Client: The target is a ubiquitin-like protein from Clupeocephala.

Target sequence: MTSQRDLDTVNLRLILVSGKTQDFTFSPNDSATDIARHVFENWPAGWEEESVSSPSILRLIFQGRFLHGNVTLGALKLPPGRTTVMHLVARETLPEPNSHGQRNREKTTESSCCLLL

Starting antibody Fv (H: is the heavy chain, L: the light chain, each numbered sequentially along the chain): VH: EVQLLESGPGLVKPSQTLSLTCTVSGGSVSDGTYIWSWIRQHPGKGLEWIGYIYASGSTNYNPSLKSRVAMSVDTSKNQFSLTLSSVTAADTAVYYCARGGRVYRLFGIWGQGTLVTVSS VL: DIQMTQSPSSLSASVGDRVTIACRASQSVKSRLNWYQQKPGKAPKLLIYAADTLRSGVPSRFSGSGSGTDFTLTISSVRPEDFATYFCQQEYSSVITFGQGTKVDIK

Predicted starting complex, target first:
């Protein structure tokens, strides 16, 4: 049933922490960074309260894991012709990287101030 | 692929009303994600934003032109339009239509531009 | 209105030169500053948005920096196809304004 055109496109449904959703179409060659930029460029009507200052703080979550910025959709081997659900979250910086497994260095909290937009 | 194309008279006499239409293809003027804008460029000079219109028909105009400008959307023809009244030679310019984001006004898609000359 | 002032108004560069264009806003626009390239007879083309984000398909020799009132567009190694006029544009205010432009001539 899947045409060659379907293999050349990837449909994502992005879900915000607020529960708002929007469908987007991408190429298998689009990385997580490319996706964040595209969404910023085409920020949906109704997402004004979730607006961010830069696409660089947007992160994708797929199957419970953050996608590294250079991971392409093609590398995920998604089912062709189906919409894949991912979460889009706002992070000013990555979570504090040494909250796990290290000596408890006193670290100030860095806010992900746009996380719940 | 979304494309924009300006149309209208290239020559307008002083004191008349300049009227331009932008035809949208590959997309819809009813898409609430976007704003539909007119931007002009005087000969050998920079870009001047004229205004933008939402799918709803709500407008936002450059204050320096607001008294002479009107914009409209025609969803049945998938077009948006500009009128500029009481034109003078100072209104001679290349007029562009452009699509911007509603929230982030990034003008990522432009028409090719149309020269409007105001001359007797 | 937020006034956008570019410098220089024009410059000449040889292929391979580093080119830097400044844009100053009369008040803070935070990071809502965009850059456009315009070649003669053509519509402007969006290059950079949010001060430092390259639009997809824009060569990596282009970069943007700055926040608040002072912004810079840099071409790290100019190519013949970079001959154009460059404009900054703020969209922080509901009243959109552009810089006056910087013409880059390639020898």
């Amino acid at each position: 049933m899947t045409s060659q055109r379907d293999l050349d496109t990837v449909n994502l449904r992005l879900i915000l922490v607020s529960g708002k959703t929007q469908d987007f179409t991408f190429s298998p060659n689009d990385s997580a960074t490319d996706i964040a930029r595209h969404v910023f460029e085409n920020w949906p009507a109704g997402w004004e309260e979730e607006s961010v200052s830069s696409p660089s703080i947007l992160r994708l979550i797929f199957q419970g894991r953050f996608l590294h910025g250079n991971v392409t959709l093609g590398a995920l081997k998604l089912p062709p012709g189906r919409t894949t659900v991912m979460h889009l979250v706002a992070r000013e910086t990555l979570p504090e990287p040494n909250s796990h497994g290290q000596r408890n260095r006193e670290k100030t909290t860095e806010s992900s101030c746009c996380l719940l937009l | 692929e979304v494309q924009l194309l300006e149309s209208g008279p290239g020559l307008v006499k002083p004191s008349q009303t300049l009227s331009l239409t932008c035809t949208v293809s590959g997309g819809s003027v009813s898409d609430g994600t976007y704003i539909w804008s007119w931007i002009r460029q005087h000969p050998g000079k920079g870009l001047e934003w004229i205004g933008y219109i939402y799918a709803s028909g709500s407008t936002n105009y450059n204050p320096s032109l607001k008294s002479r400008v009107a914009m409209s959307v025609d969803t049945s023809k998938n077009q948006f339009s500009l009128t500029l009244s009481s034109v003078t030679a100072a209104d001679t310019a290349v007029y562009y239509c452009a699509r911007g984001g509603r929230v982030y006004r990034l003008f990522g898609i432009w028409g090719q531009g149309t020269l409007v000359t105001v001359s007797s | 209105d937020i006034q956008m002032t570019q410098s220089p108004s024009s410059l000449s560069a040889s292929v391979g030169d580093r080119v830097t264009i400044a844009c100053r806003a009369s008040q803070s626009v935070k990071s809502r500053l965009n850059w456009y390239q315009q070649k003669p007879g053509k519509a402007p083309k969006l290059l950079i948005y949010a001060a430092d984000t390259l639009r997809s398909g824009v060569p990596s020799r282009f970069s943007g920096s700055g926040s608040g009132t002072d912004f810079t567009l840099t071409i790290s190694s100019v190519r013949p196809e970079d001959f154009a006029t460059y404009f900054c544009q703020q969209e922080y205010s509901s009243v959109i304004t552009f810089g006056q432009g910087t013409k880059v001539d390639i020898k």

Every structure and every binding outcome we discuss is computed, and nothing here has been measured.

Client: Take H:Tyr104Glu first, in CDR-H3. How does that mutant do against the parent sequence?

Consultant: It ranks far worse, so the parent sequence stays as it is. In the parent, H:Tyr104 lies against the target's Phe40, Trp43 and Ser51, and its side chain hydrogen-bonds to the backbone of the target's Val52. With glutamate, the model finds no docked arrangement it can trust, so there are no new contacts to read. A likely reason is that a charged, non-aromatic side chain is a poor replacement for a ring beside Phe40 and Trp43.

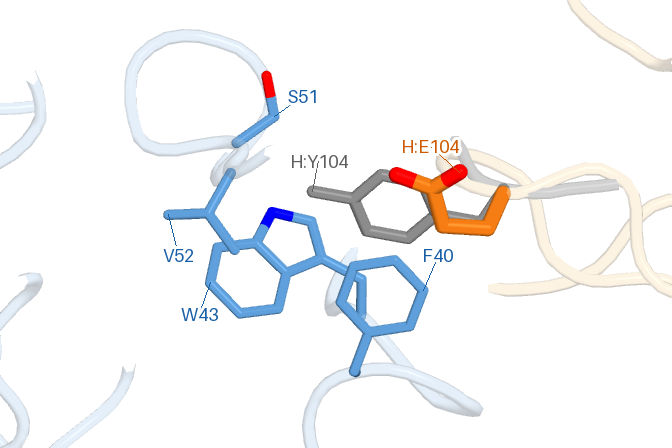
Close-up of H:Tyr104Glu laid onto the earlier design's pose, with the old side chain gray, the new one orange and the target's Phe40, Trp43, Ser51 and Val52 blue. These views use one predicted model apiece and draw its polar contacts as dashes; some don't hold up in repeat predictions, and the text doesn't count them.

Client: And L:Glu91Tyr, in CDR-L3?

Consultant: Predicted binding is greatly reduced, and this change is dropped. L:Glu91 has no lasting contact with the target in the parent sequence, so no known interaction is being removed. Even so, the tyrosine mutant has no reliable predicted pose. The contacts don't explain this. Tyrosine is much bulkier than glutamate and lacks its charge, but which of these matters, if either, can't be told from one variant.

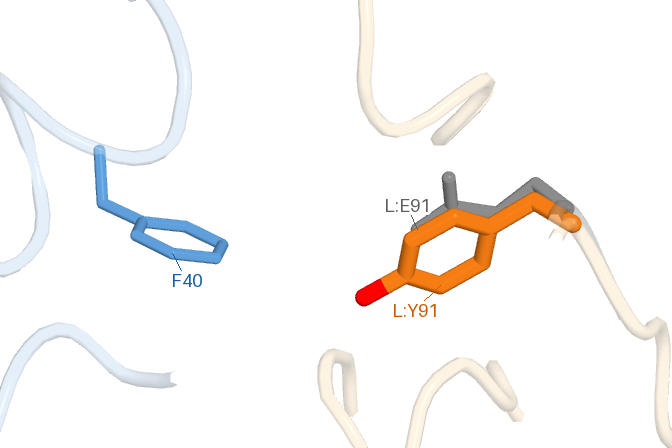
Close-up of L:Glu91Tyr laid onto the earlier design's pose, with the target's Phe40 drawn.

Client: What about L:Thr53Asp, in CDR-L2?

Consultant: This mutant is expected to be a much weaker binder, and the parent sequence is kept. L:Thr53 rests against the target's Arg37 and Pro55, both in helices. Aspartate might look attractive beside a positively charged arginine, yet the predicted complex loses its dependable pose. The contacts don't say why. The result does warn that placing opposite charges near each other is no guarantee of a better predicted interface.

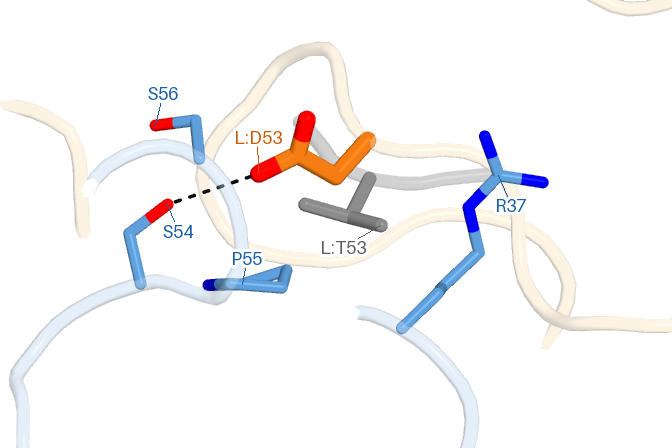
Close-up of L:Thr53Asp, with the target's Arg37, Ser54, Pro55 and Ser56 drawn.

Client: Next is H:Arg102Ser, in CDR-H3.

Consultant: This one ranks better, and it becomes part of the parent sequence. The old arginine sits against the target's Ala45 and forms a salt bridge with the target's Glu48. The serine gives up that salt bridge and keeps only a slight touch on Ala45. On contacts alone one would expect a loss, so they don't account for the gain. The cautious reading is that this salt bridge isn't essential to the predicted interface, and that a small polar residue is acceptable here.

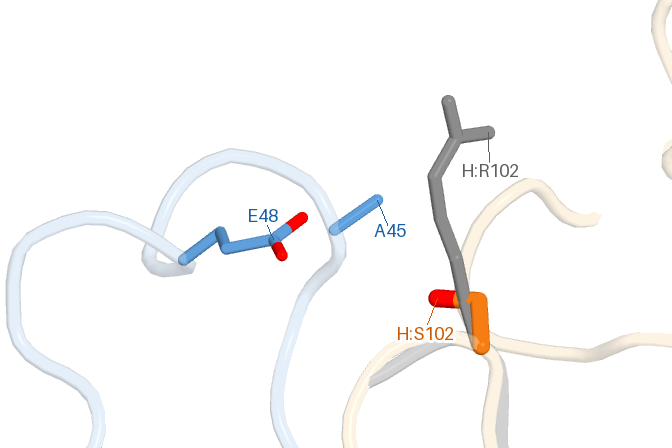
Close-up of H:Arg102Ser, with the target's Ala45 and Glu48 drawn.

Client: With H:Ser102 now in the parent sequence, how does H:Thr33Val in CDR-H1 fare?

Consultant: Far worse in the ranking, so H:Thr33 remains. The threonine lies against the target's Asn42, a polar loop residue. Valine is close to threonine in size but has no hydroxyl group, and with it the model no longer gives a pose worth trusting. Since the two are so alike in bulk, the lost polarity is the likelier cause.

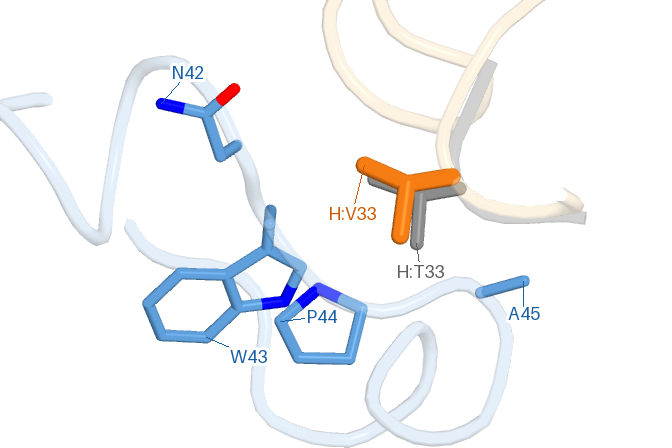
Close-up of H:Thr33Val, with the target's Asn42, Trp43, Pro44 and Ala45 drawn.

Client: And H:Thr33Arg, at the same position?

Consultant: Predicted binding is essentially unchanged, and without a gain the change isn't carried forward. Arginine is much larger than threonine and positively charged, yet it keeps the contact with the target's Asn42. Set beside the valine mutant, this suggests that polarity matters more than size here: both tolerated residues are polar, and the one that fails is not.

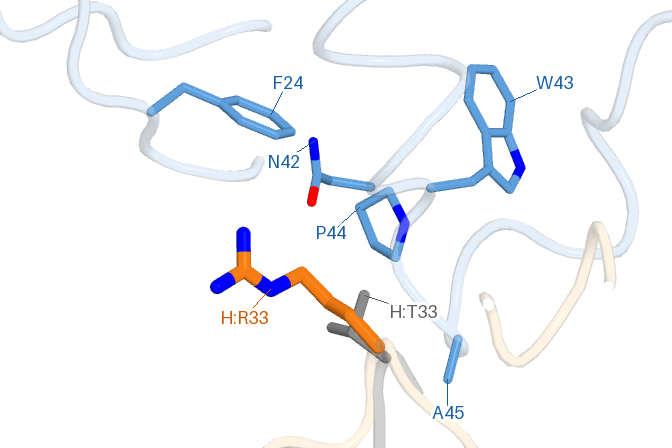
Close-up of H:Thr33Arg, with the target's Phe24, Asn42, Trp43, Pro44 and Ala45 drawn.

Client: Then H:Leu106Glu, in CDR-H3?

Consultant: It is expected to be a far weaker binder, so the leucine stays. In the current parent sequence H:Leu106 sits against the target's Glu41. Exchanging it for glutamate leaves the model without a convincing pose. The probable reason is charge: the mutant sets one negative side chain near another, where the parent offers a neutral, greasy one.

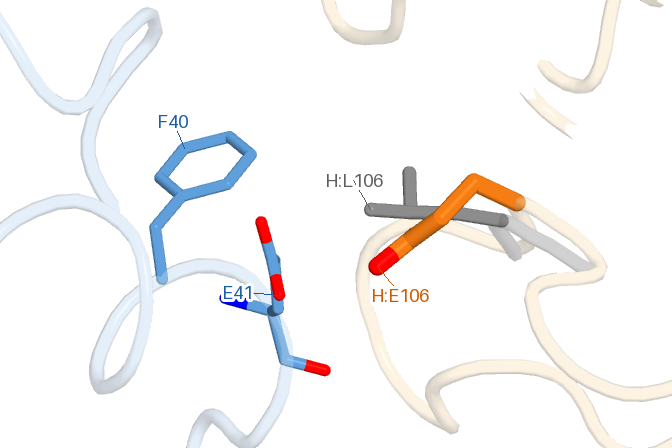
Close-up of H:Leu106Glu laid onto the earlier design's pose, with the target's Phe40 and Glu41 drawn.

Client: Back to position 104 with H:Tyr104Trp. Does the parent sequence hold?

Consultant: It does, because the tryptophan mutant ranks far worse. The tyrosine still contacts the target's Phe40, Trp43 and Ser51 and bonds to the backbone of Val52, whereas no reliable pose emerges with tryptophan. This side chain is aromatic, so a ring alone is evidently not enough. Tryptophan's greater bulk may be the difficulty, though without a dependable pose that remains a guess.

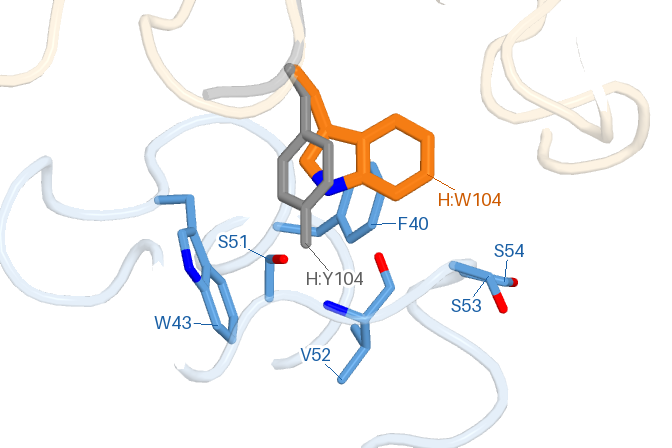
Close-up of H:Tyr104Trp laid onto the earlier design's pose, with the target's Phe40, Trp43, Ser51, Val52, Ser53 and Ser54 drawn.

Client: On the light chain, what does L:Tyr49Arg do? That is a framework position.

Consultant: Predicted binding drops sharply, and the parent sequence is unchanged. Although it belongs to the framework, L:Tyr49 is a real part of the interface: it covers the target's Phe40, Glu41 and Pro55 and hydrogen-bonds to Glu41. Arginine could in principle pair with that glutamate, but the model finds no firm pose for it. Perhaps the aromatic ring is needed against Phe40 and Pro55, and a positive charge doesn't make up for losing it.

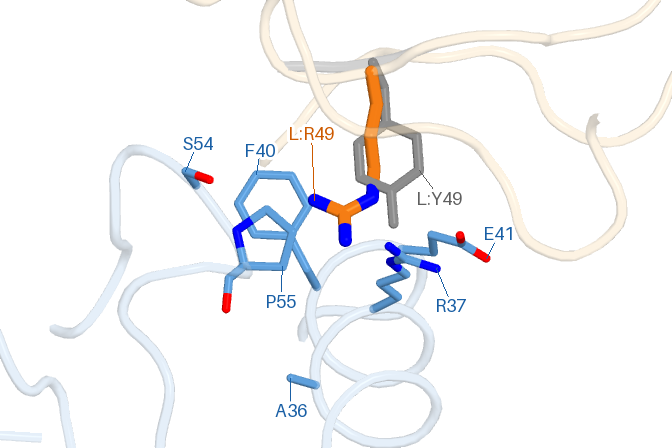
Close-up of L:Tyr49Arg laid onto the earlier design's pose, with the target's Ala36, Arg37, Phe40, Glu41, Ser54 and Pro55 drawn.

Client: What happens with H:Gly32Asp, in CDR-H1?

Consultant: The mutant ranks far worse, and the glycine is retained. This is so even though contact increases: H:Gly32 only grazes the target's Ala45, while the aspartate rests firmly against it. More contact therefore doesn't mean better predicted binding. The contacts give no direct cause, but a negative charge next to a small nonpolar alanine, on a surface that also carries Glu41 and Glu48, is a plausible one.

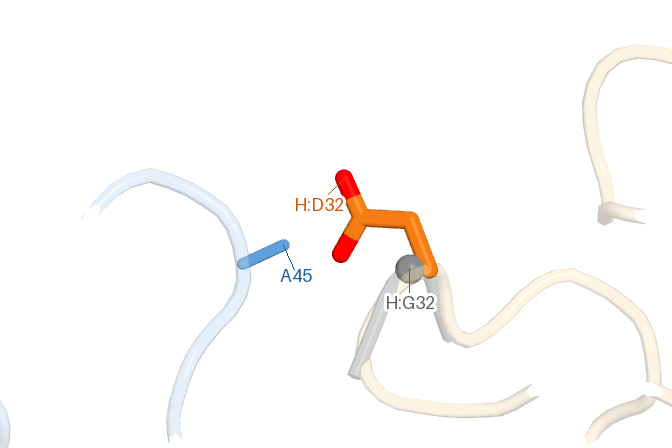
Close-up of H:Gly32Asp, with the target's Ala45 drawn.

Client: And H:Gly108Ile, in CDR-H3?

Consultant: This mutant is predicted to be a stronger binder, so the isoleucine joins H:Ser102 in the parent sequence. H:Gly108 has no steady contact with the target, while H:Ile108 reaches the target's Glu41. There is a small cost elsewhere, as L:Thr53 no longer touches Arg37. The likely benefit is the added nonpolar bulk, which fills space that glycine, having no side chain, leaves open.

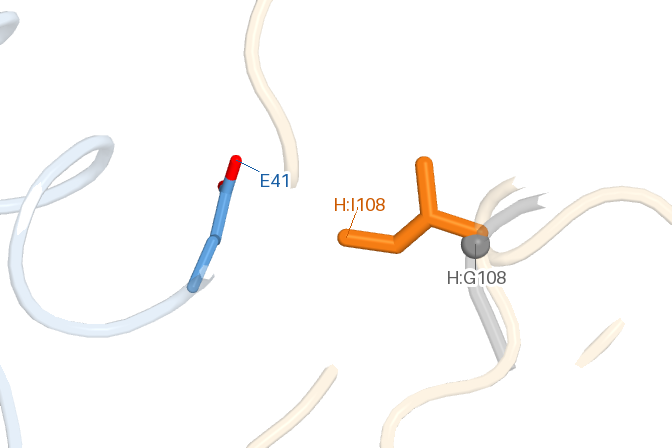
Close-up of H:Gly108Ile, with the target's Glu41 drawn.

Client: On that new parent sequence, how does H:Tyr34Leu in CDR-H1 rank?

Consultant: Much worse, so H:Tyr34 stays. The tyrosine hydrogen-bonds to the target's Asn42. Leucine can't form a side-chain hydrogen bond, and it makes no lasting contact of its own. The damage spreads, too: H:Thr33 loses its contact with Asn42, and H:Leu106 loses its contact with Phe40. The lost hydrogen bond is the simplest explanation, and those neighboring losses probably add to it.

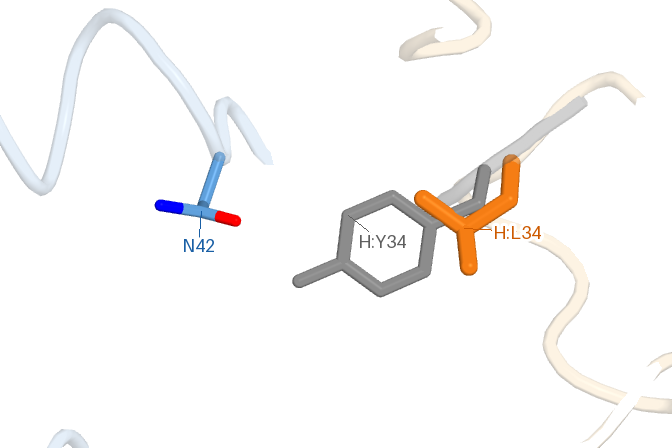
Close-up of H:Tyr34Leu, with the target's Asn42 drawn.

Client: Position 104 again, now as H:Tyr104Met.

Consultant: The methionine mutant is expected to bind far more weakly, and the parent sequence stands. Methionine is nonpolar and flexible, but it has neither the ring that tyrosine sets against the target's Phe40 and Trp43 nor the hydroxyl group. Once more the model gives no pose to rely on. Greasiness by itself appears not to be enough here.

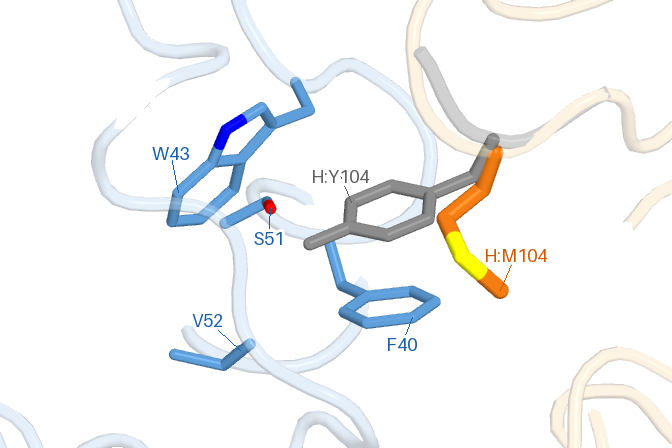
Close-up of H:Tyr104Met laid onto the earlier design's pose, with the target's Phe40, Trp43, Ser51 and Val52 drawn.

Client: And H:Tyr104His?

Consultant: Here predicted binding is improved, and the histidine enters the parent sequence. It gives up tyrosine's contact with the target's Ser51 and the hydrogen bond to the backbone of Val52. It stays against Phe40 and Trp43, and its side chain gains a hydrogen bond to the backbone of Phe40. Histidine is a compact ring that is also polar, a combination that glutamate, methionine and the bulkier tryptophan each lack in some respect. That may be why it alone succeeds in replacing tyrosine.

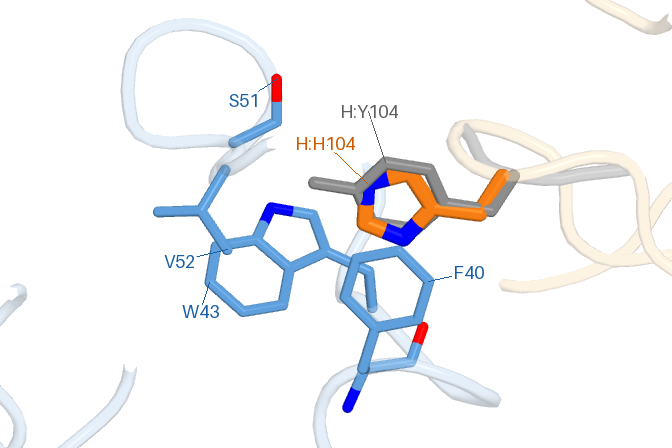
Close-up of H:Tyr104His, with the target's Phe40, Trp43, Ser51 and Val52 drawn.

Client: What does H:Gly32Phe do on that parent sequence?

Consultant: It ranks about the same, so the glycine is kept. Despite its size, the phenylalanine makes only the same light contact with the target's Ala45 that glycine does. That fits the flat result: the added ring seems to find nothing new to hold. Unlike aspartate, it also brings no charge.

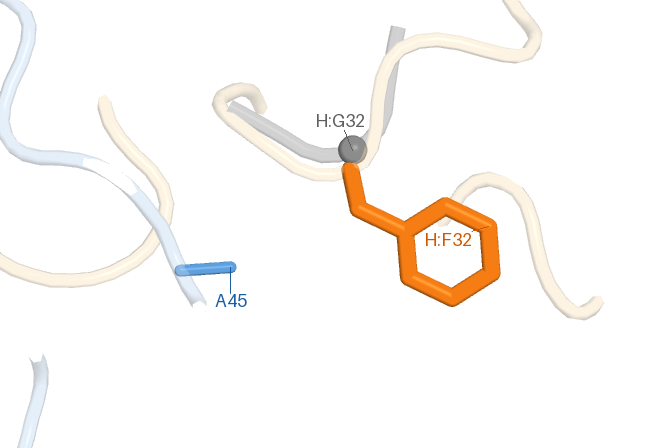
Close-up of H:Gly32Phe, with the target's Ala45 drawn.

Client: Which sequence is the best overall, then?

Consultant: The parent sequence as it now stands, H:Arg102Ser + H:Tyr104His + H:Gly108Ile. It ranks far better than the starting design, and its predicted interface is a confident one.

Final sequence: VH: EVQLLESGPGLVKPSQTLSLTCTVSGGSVSDGTYIWSWIRQHPGKGLEWIGYIYASGSTNYNPSLKSRVAMSVDTSKNQFSLTLSSVTAADTAVYYCARGGSVHRLFIIWGQGTLVTVSS VL: DIQMTQSPSSLSASVGDRVTIACRASQSVKSRLNWYQQKPGKAPKLLIYAADTLRSGVPSRFSGSGSGTDFTLTISSVRPEDFATYFCQQEYSSVITFGQGTKVDIK

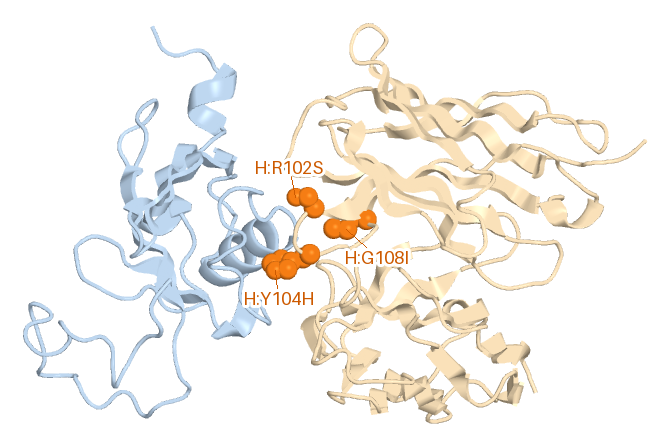
The whole final complex, with the target pale blue, the binder pale orange and the side chains that differ from the start shown as orange spheres.

Client: So what does this target want from a binder?

Consultant: The predictions favor a mostly nonpolar and aromatic surface, with a few well-placed polar groups, built around the target's Phe40, Glu41, Asn42 and Trp43.

H:104 is the most thoroughly tested position. It favors a compact ring with a polar group, histidine over tyrosine, and disfavors glutamate, methionine and tryptophan. Around Glu41, the predictions favor nonpolar side chains at H:106 and H:108 and disfavor an acid at H:106. L:Tyr49 serves both Phe40 and Glu41, and arginine is a poor substitute.

Facing Asn42, H:33 should stay polar, as threonine or arginine but not valine, and H:34 should keep its hydrogen-bonding tyrosine rather than leucine. At H:32, glycine and phenylalanine rank alike, while aspartate is best avoided.

Some lessons are less certain. Serine is preferred to arginine at H:102 despite the lost salt bridge, and aspartate at L:53 and tyrosine at L:91 are disfavored, all without a clear cause in the contacts. H:Val103, against Trp43 and Glu48, and L:Ala50, against Phe40, also belong to the final interface, but no change was tried at either, so their best side chains remain open.